# Shaping a minibinder against a bacterial lipoprotein-sorting protein

A methionine on a short helix marks this site on a bacterial outer membrane lipoprotein-sorting protein. Beside it runs a loop carrying valines, an isoleucine and an arginine. Every structure and outcome here was computed rather than measured, with binding predicted from a model's score for the interface.

Target sequence: MKKTILIIGILFFAISSHAQMSAETIVKKAFDYWRGEASVSTITMTIHRPEWERVMTLKAWTRGESDSLFVITEPAKDKGNGTLKASKGMWMYNPKVNRVIKLPPSMMSQSWQGSDFSNNDLAKSDSLIKDYVHTLENTKIDEGKKVYFIKSMPKPEAPVIWGMIKLTIREDNILLSETFFDEDLAPVKIMTAWDIQMAGDRLFPLRWKMQKSDATNEYTLFVYEKISFEKSLSKNIFTRTNLKNPGI

Starting binder: RSLLEDFIEEVRKANDDDDDDDDIDAFELMKKFRKENGISKKDFRKLFKEFMGLFGFYDDNEDILKELFQ

A model of the two together, with the target as the first chain:
Amino acid sequence: MKKTILIIGILFFAISSHAQMSAETIVKKAFDYWRGEASVSTITMTIHRPEWERVMTLKAWTRGESDSLFVITEPAKDKGNGTLKASKGMWMYNPKVNRVIKLPPSMMSQSWQGSDFSNNDLAKSDSLIKDYVHTLENTKIDEGKKVYFIKSMPKPEAPVIWGMIKLTIREDNILLSETFFDEDLAPVKIMTAWDIQMAGDRLFPLRWKMQKSDATNEYTLFVYEKISFEKSLSKNIFTRTNLKNPGI
Amino acid sequence: RSLLEDFIEEVRKANDDDDDDDDIDAFELMKKFRKENGISKKDFRKLFKEFMGLFGFYDDNEDILKELFQ
Repeated sequence: MKKTILIIGILFFAISSHAQMSAETIVKKAFDYWRGEASVSTITMTIHRPEWERVMTLKAWTRGESDSLFVITEPAKDKGNGTLKASKGMWMYNPKVNRVIKLPPSMMSQSWQGSDFSNNDLAKSDSLIKDYVHTLENTKIDEGKKVYFIKSMPKPEAPVIWGMIKLTIREDNILLSETFFDEDLAPVKIMTAWDIQMAGDRLFPLRWKMQKSDATNEYTLFVYEKISFEKSLSKNIFTRTNLKNPGI
Repeated sequence: RSLLEDFIEEVRKANDDDDDDDDIDAFELMKKFRKENGISKKDFRKLFKEFMGLFGFYDDNEDILKELFQ
């Protein structure tokens, strides 16, 4: 009788302890889920401003935690413009120049393609995993699903420009939002994701918007027209040679 | 012929074997081009904006321009 009660007590404690996930695990699982091992996508990017709008079609490839290639396929005037992020840096190509140019470090904070995304946003895709300490601030139920509210603070000496990031992550690993704060902890911009649909073997937000916190009627919208999650992609896709002459 | 077209030709002439040791440093090429051709600060600002615009960079960059003009 006493040994049986003790066994039940130990099992109950172990179950309770095992059900709690760390903030680091929550963030890592979401990152791995939205990035996958590799992906190929077609994206419509809209840069919306109060008096004008710019629309482009992109082909995008990702591999591992840090490799990305973006190539503009439409309109004709921008066709072939490319951006490569690989382990050694970030490179740009324009067919009118017909040369691959390494992005200087001083340009990393600049707007990418005139959008609300910066070159840092593209280049630092794995920074969230490496350079931040995560804490779970709150958990709420939204539309029947648990949503984690996470605060991410830079590690000491981390080579990052944000003083804080706040994340909302759904219990099924869907990133819902990312809010970026400067070193004075003032909000700078927010990325939101929605239109969650089945894309192959996983749910994926097909719409992603970046908007500055002080903006009215200004934003950049990504719409995934197609996305395929791949088991692997050739490393040769993520080269300066392929940036200049991409196999589309 | 515009300064932009002249500078693009300088970029095309640079070594293009595309290995890591031969990456094109556009800012160093701009500084060299400015010095060799005696380009005024006003004309250099125009060149910088036009060239960077080819790569989708439209932000004002007065700190970068000051550094490149030195």

The binder has 70 residues, so any higher number belongs to the target. Its Phe55 lay against the target's Met92, Tyr93, Asn94, Val97 and Ile101, while Phe27, Met52 and Phe57 surrounded the methionine, Met107. Each trial altered the incumbent, the best binder so far, and substitutions were kept only when the variant ranked better.

## The first helix and the acidic loop

The first trial put aspartate in place of Arg12, glycine in place of Asn15, phenylalanine in place of Asp18 and serine in place of Met52. It ranked far worse. Arg12 had hydrogen-bonded to the target backbone at Lys96 and Val97. Aspartate gave up those bonds for a salt bridge with Arg99, and the small serine lost Met107. Either loss could have mattered.

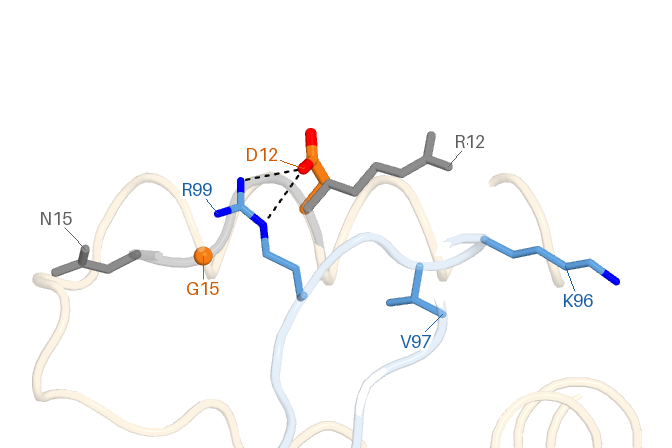
Aspartate at 12 and glycine at 15 near target Lys96, Val97 and Arg99, with old side chains gray, new ones orange and target residues blue. The close-ups each come from a single predicted structure, whose polar contacts are dashed; only those that persist from model to model count as bonds in the text.

Glutamate in place of Asp20, with glycine in place of Asp22, was superior by the score and became the incumbent. Neither position held the target firmly before or after. Asp16 gained a salt bridge with Arg99, perhaps because glycine let the loop settle differently.

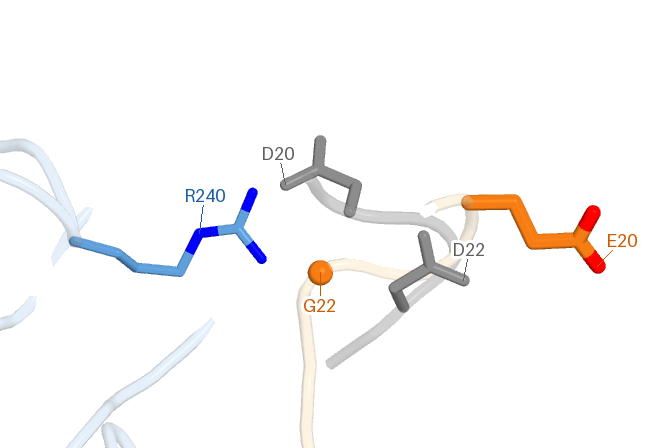
Glutamate at 20 and glycine at 22 near target Arg240, with the old binder laid onto the new pose.

Next came glutamate in place of Arg12, asparagine in place of Asp21 and valine in place of Ile64, a set expected to reduce affinity sharply. No reliable binding pose emerged. Like aspartate, glutamate cannot donate arginine's hydrogen bonds to backbone carbonyls, which makes it a plausible cause.

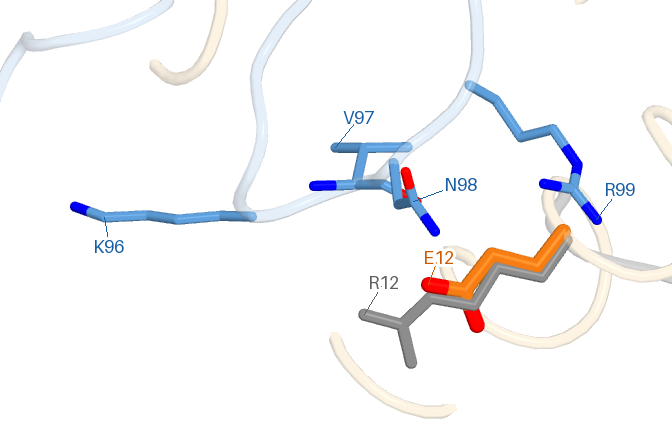
Glutamate at 12 near target Lys96, Val97 and Arg99, with the variant laid onto the earlier pose.

## Around the target's methionine

The fourth trial placed valine at Arg12, glutamate at Asn15, leucine at Phe27 and histidine at Phe57, and was far inferior by the score. The pose shifted, and the bonds to Lys96 and Val97 vanished again. Phe57 had nestled among Met92, Leu103, Met107 and Asn119, whereas the more polar histidine turned to Gln110 and Ser111. Leucine kept Met107 but lost Pro104.

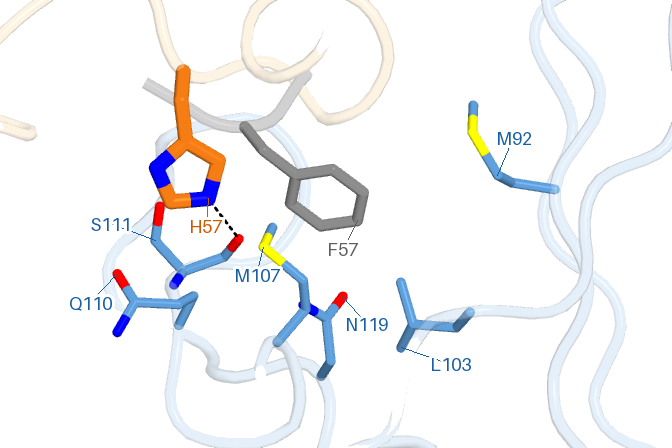
Histidine in place of Phe57, with target Met92, Leu103, Met107, Gln110 and Ser111.

Tyrosine in place of Glu10, phenylalanine in place of Met52, methionine in place of Asn61 and isoleucine in place of Leu65 ranked better, and all were carried forward. Met61 traded a hydrogen bond to Gln110 for packing against Gln110 and Met107. Phe52 kept its hold on Met107, and Phe48 joined in. A fuller nonpolar enclosure probably helped, since positions 10 and 65 made no lasting target contact.

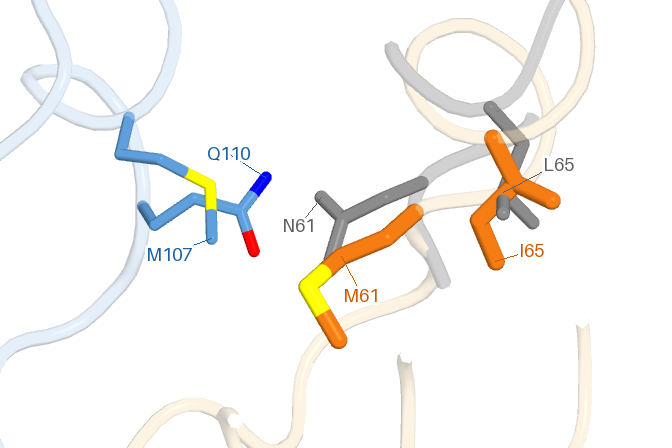
Methionine at 61 and isoleucine at 65, with target Met107 and Gln110.

A variant with asparagine in place of Gly22, leucines in place of Phe48 and Phe51, and phenylalanine in place of Tyr58 ranked far worse. It could not be docked with confidence. Phe48 had covered Met107, Phe51 had covered Val97, and Tyr58 had rested on Gln113 and Gly114. Shrinking the rings at 48 and 51 may have loosened the binding face.

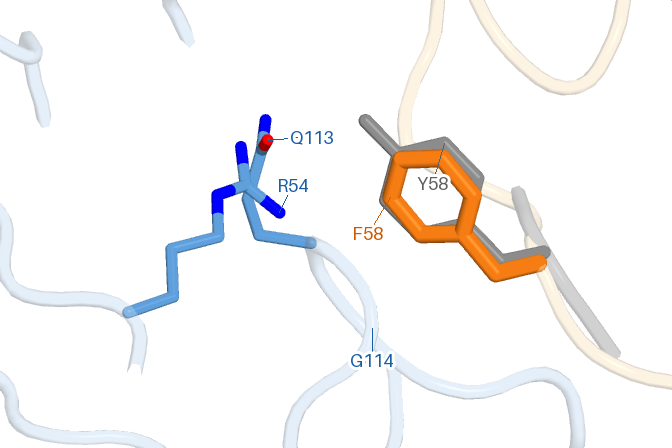
Phenylalanine in place of Tyr58, with the target's Arg54, Gln113 and Gly114.

## Along the target's loop

Proline in place of Asn15, serine in place of Asp18 and valine in place of Ile24 were together expected to enhance affinity, giving a new incumbent. Val24 kept the backbone hydrogen bonding to Lys102 and added the same with Val100, much as neighboring strands pair. Valine favors that extended shape. Asp21 and Asp23 also packed against Arg240, although Pro15 only grazed Arg99.

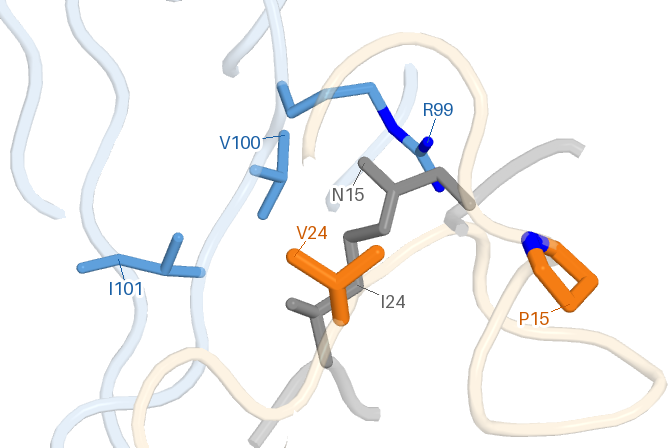
Valine at 24 and proline at 15, with target Arg99, Val100 and Ile101.

The eighth trial introduced valine in place of Ile8, glutamate in place of Asp23, proline in place of Phe52 and tyrosine in place of Phe57. Predicted affinity fell steeply, and no credible pose remained. Asp23 had hydrogen-bonded to Trp91 and paired with Arg240, an arrangement a longer acid might upset. Proline could also have broken the helix that faces Met107.

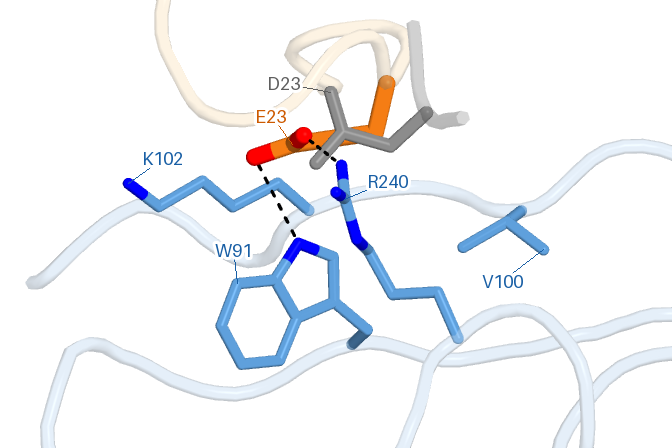
Glutamate in place of Asp23, with target Trp91, Val100, Lys102 and Arg240.

Valine in place of Ile8, now with leucine in place of Pro15 and asparagine in place of Asp60, proved inferior by the score. Valine still touched Val97, and the other positions stayed marginal. Asp21 lost its packing on Arg240, but the contacts offer no clear explanation.

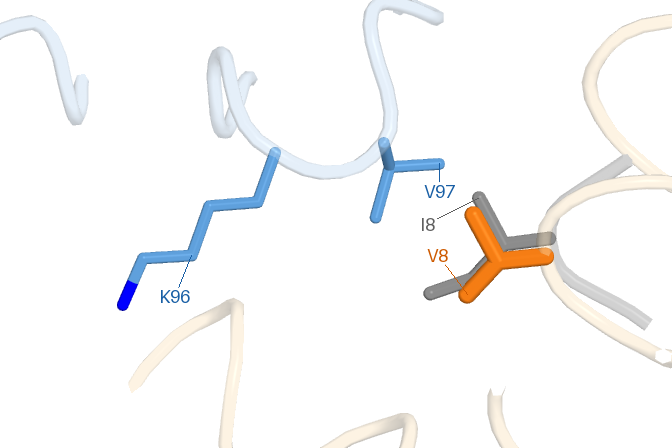
Valine in place of Ile8, with target Lys96 and Val97.

With glutamate in place of Ala26 and tyrosine in place of Phe52, the binder ranked worse. Glu26 gained a salt bridge with Arg99, and Tyr52 kept Ile101 and Met107. However, Asp21 and Asp23 lost packing against Arg240 and Trp91, respectively. Polar groups beside the nonpolar Ile101 may have cost more than the bridge repaid.

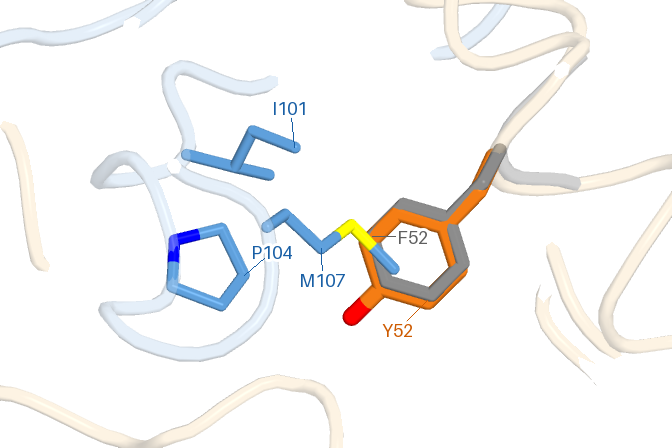
Tyrosine in place of Phe52, with target Ile101, Pro104 and Met107.

## The binder's loops and third helix

Serine in place of Asp21, combined with threonine in place of Tyr58, was expected to reduce affinity. The neutral serine forfeited a salt bridge and backbone hydrogen bond with Arg240. Threonine, much shorter than tyrosine, left Gln113 and scarcely reached Gly114.

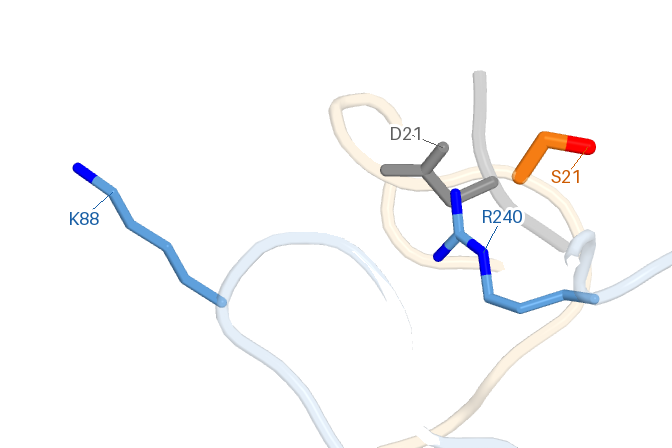
Serine in place of Asp21, with target Lys88 and Arg240.

The twelfth trial put methionine in place of Phe52, leucine in place of Phe57, asparagine in place of Met61 and glutamate in place of Lys66. It ranked about level, so the incumbent stayed. Leu57 still met Met92 and Met107, Met52 held Met107, and Asn61 hydrogen-bonded to Gln110. Aromatic rings at 52 and 57 thus seemed dispensable in this combination.

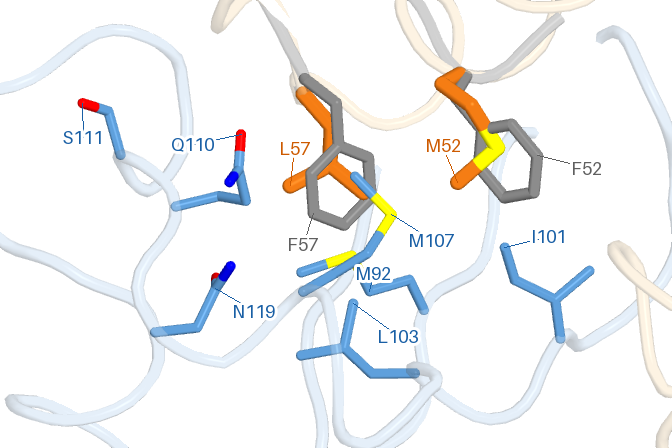
Leucine at 57 and methionine at 52, with target Met92, Ile101, Leu103 and Met107.

Proline in place of Asp21 and glycine in place of Phe57 left the binder far inferior by the score. The Arg240 salt bridge from position 21 disappeared again, and glycine vacated the patch formed by Met92, Leu103 and Met107. Leaving that surface uncovered probably contributed.

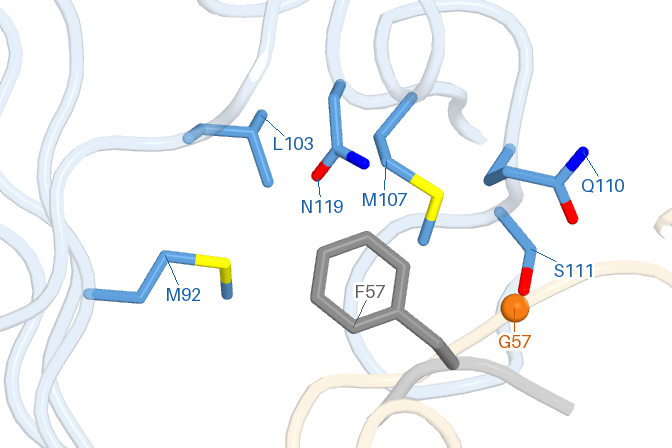
Glycine in place of Phe57, with target Met92, Leu103 and Met107.

Serine in place of Phe51, alongside glutamine in place of Phe57, also ranked far worse. No dependable pose was found. Both substitutions put polar groups where rings had met nonpolar target side chains, Val97 for one and the Met92 patch for the other.

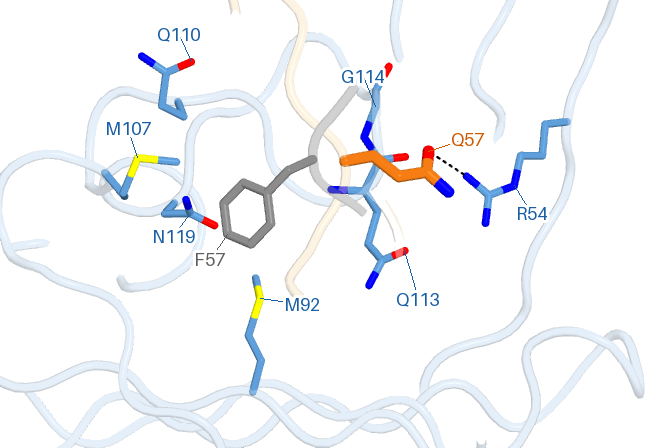
Glutamine in place of Phe57, with target Met92, Met107 and Gln110.

The fifteenth trial tested serine in place of Ala14, alanine in place of Pro15, tyrosine in place of Phe57 and leucine in place of Ile64. Predicted affinity was essentially unchanged, and the variant was set aside. Tyr57 preserved the ring's packing and hydrogen-bonded to Asn119, while positions 11 and 14 lost backbone bonds to Arg99. Tyrosine alone was therefore unlikely to explain the eighth trial.

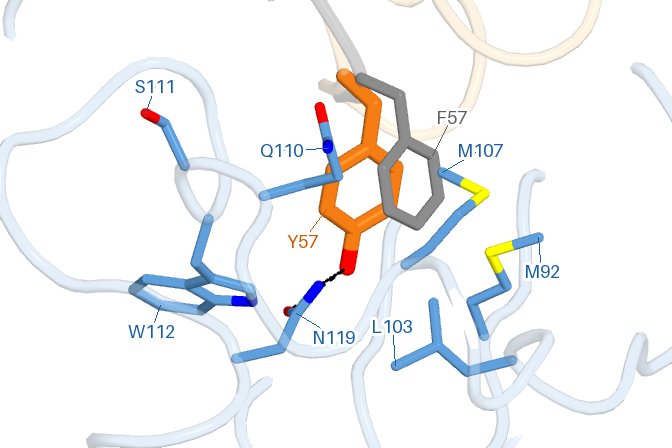
Tyrosine in place of Phe57, with target Met92, Leu103, Met107 and Asn119.

## The rim of the nonpolar patch

Alanine in place of Gly22, phenylalanine in place of Leu54, isoleucine in place of Phe57 and leucine in place of Asp59 ranked worse. Phe54 added packing on Asn94, Lys96 and Val97, but Ile57 retained only Met92, and Leu59 gave up hydrogen bonds to Ser111. Although Leu59 reached Met107, Phe48, Phe52 and Met61 all slipped off it.

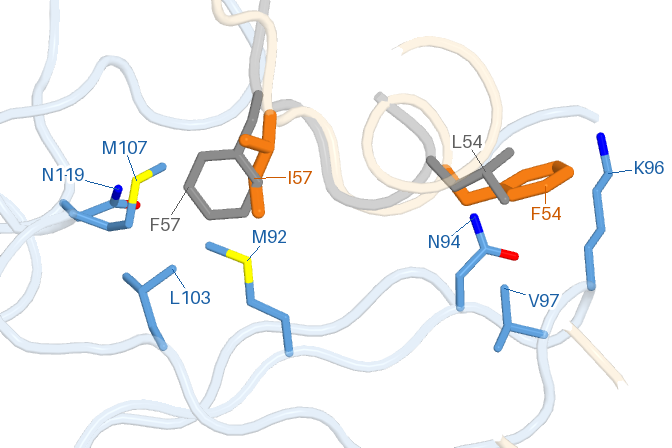
Phenylalanine at 54 and isoleucine at 57, with target Met92, Asn94, Val97 and Met107.

A binder with tryptophan in place of both Lys13 and Phe52, arginine in place of Phe27 and methionine in place of Ile64 was inferior by the score. Arg27 added a hydrogen bond to Ser106, and Trp52 reached Pro104. Yet Phe48 and Met61 left Met107, and Val24 came unpaired from Val100, suggesting that added bulk displaced existing contacts.

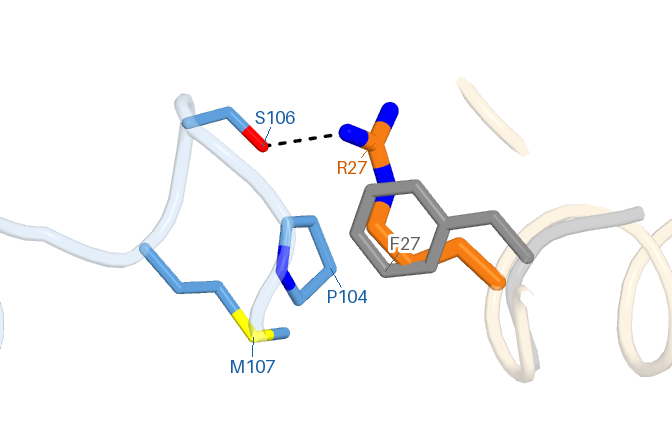
Arginine in place of Phe27, with target Pro104, Ser106 and Met107.

Glycine in place of Ala26, methionine in place of Phe52 and glutamate in place of Leu54 were expected to reduce affinity. Glu54 formed a salt bridge with Lys96 and a side-chain hydrogen bond to Asn94. Meanwhile, Gly26 only brushed Ile101, Met52 hardly met Met107, and Phe48 lost it. The polar gains apparently did not cover the lost packing.

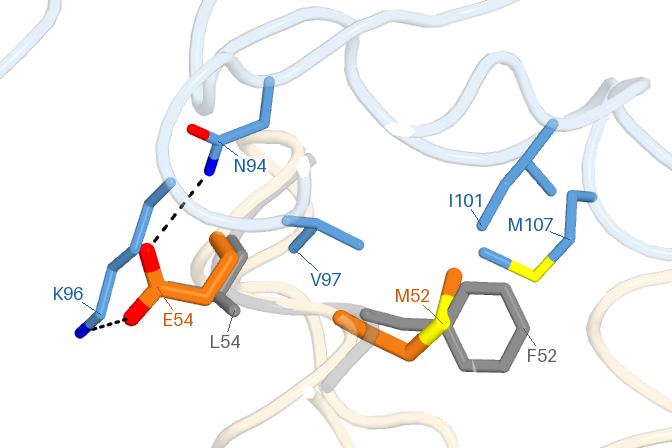
Glutamate at 54 and methionine at 52, with target Asn94, Lys96, Ile101 and Met107.

## What the target wants

The best design came from the seventh trial and included the substitutions of the second and fifth. It ranked far better than the start, with a confidently predicted interface.

Final binder: RSLLEDFIEYVRKAPDDSDEDGDVDAFELMKKFRKENGISKKDFRKLFKEFFGLFGFYDDMEDIIKELFQ

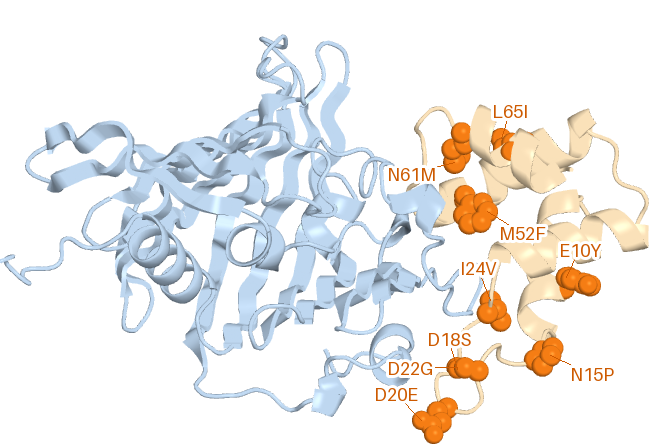
The final complex, with the target pale blue, the binder pale orange and side chains that differ from the start as orange spheres.

The predictions favor a nonpolar enclosure for the target's Met107, supplied by the binder's Phe27, Phe48, Phe52, Phe57 and Met61, with Phe51 and Phe55 covering Val97. Position 57 appears to need a sizable, mostly nonpolar side chain: phenylalanine, or leucine or tyrosine in suitable combinations.

Around that core, they favor Arg12 bonding to the backbone of Lys96 and Val97, Val24 pairing with Val100 and Lys102, aspartates at 21 and 23 facing Arg240, and Asp59 bonding to Ser111. Because substitutions always came in groups, these individual roles remain inferences.

The predictions argue against replacing Arg12, putting tiny or strongly polar residues at 51, 52 or 57, and adding salt bridges or bulk at the expense of the packing around Met107.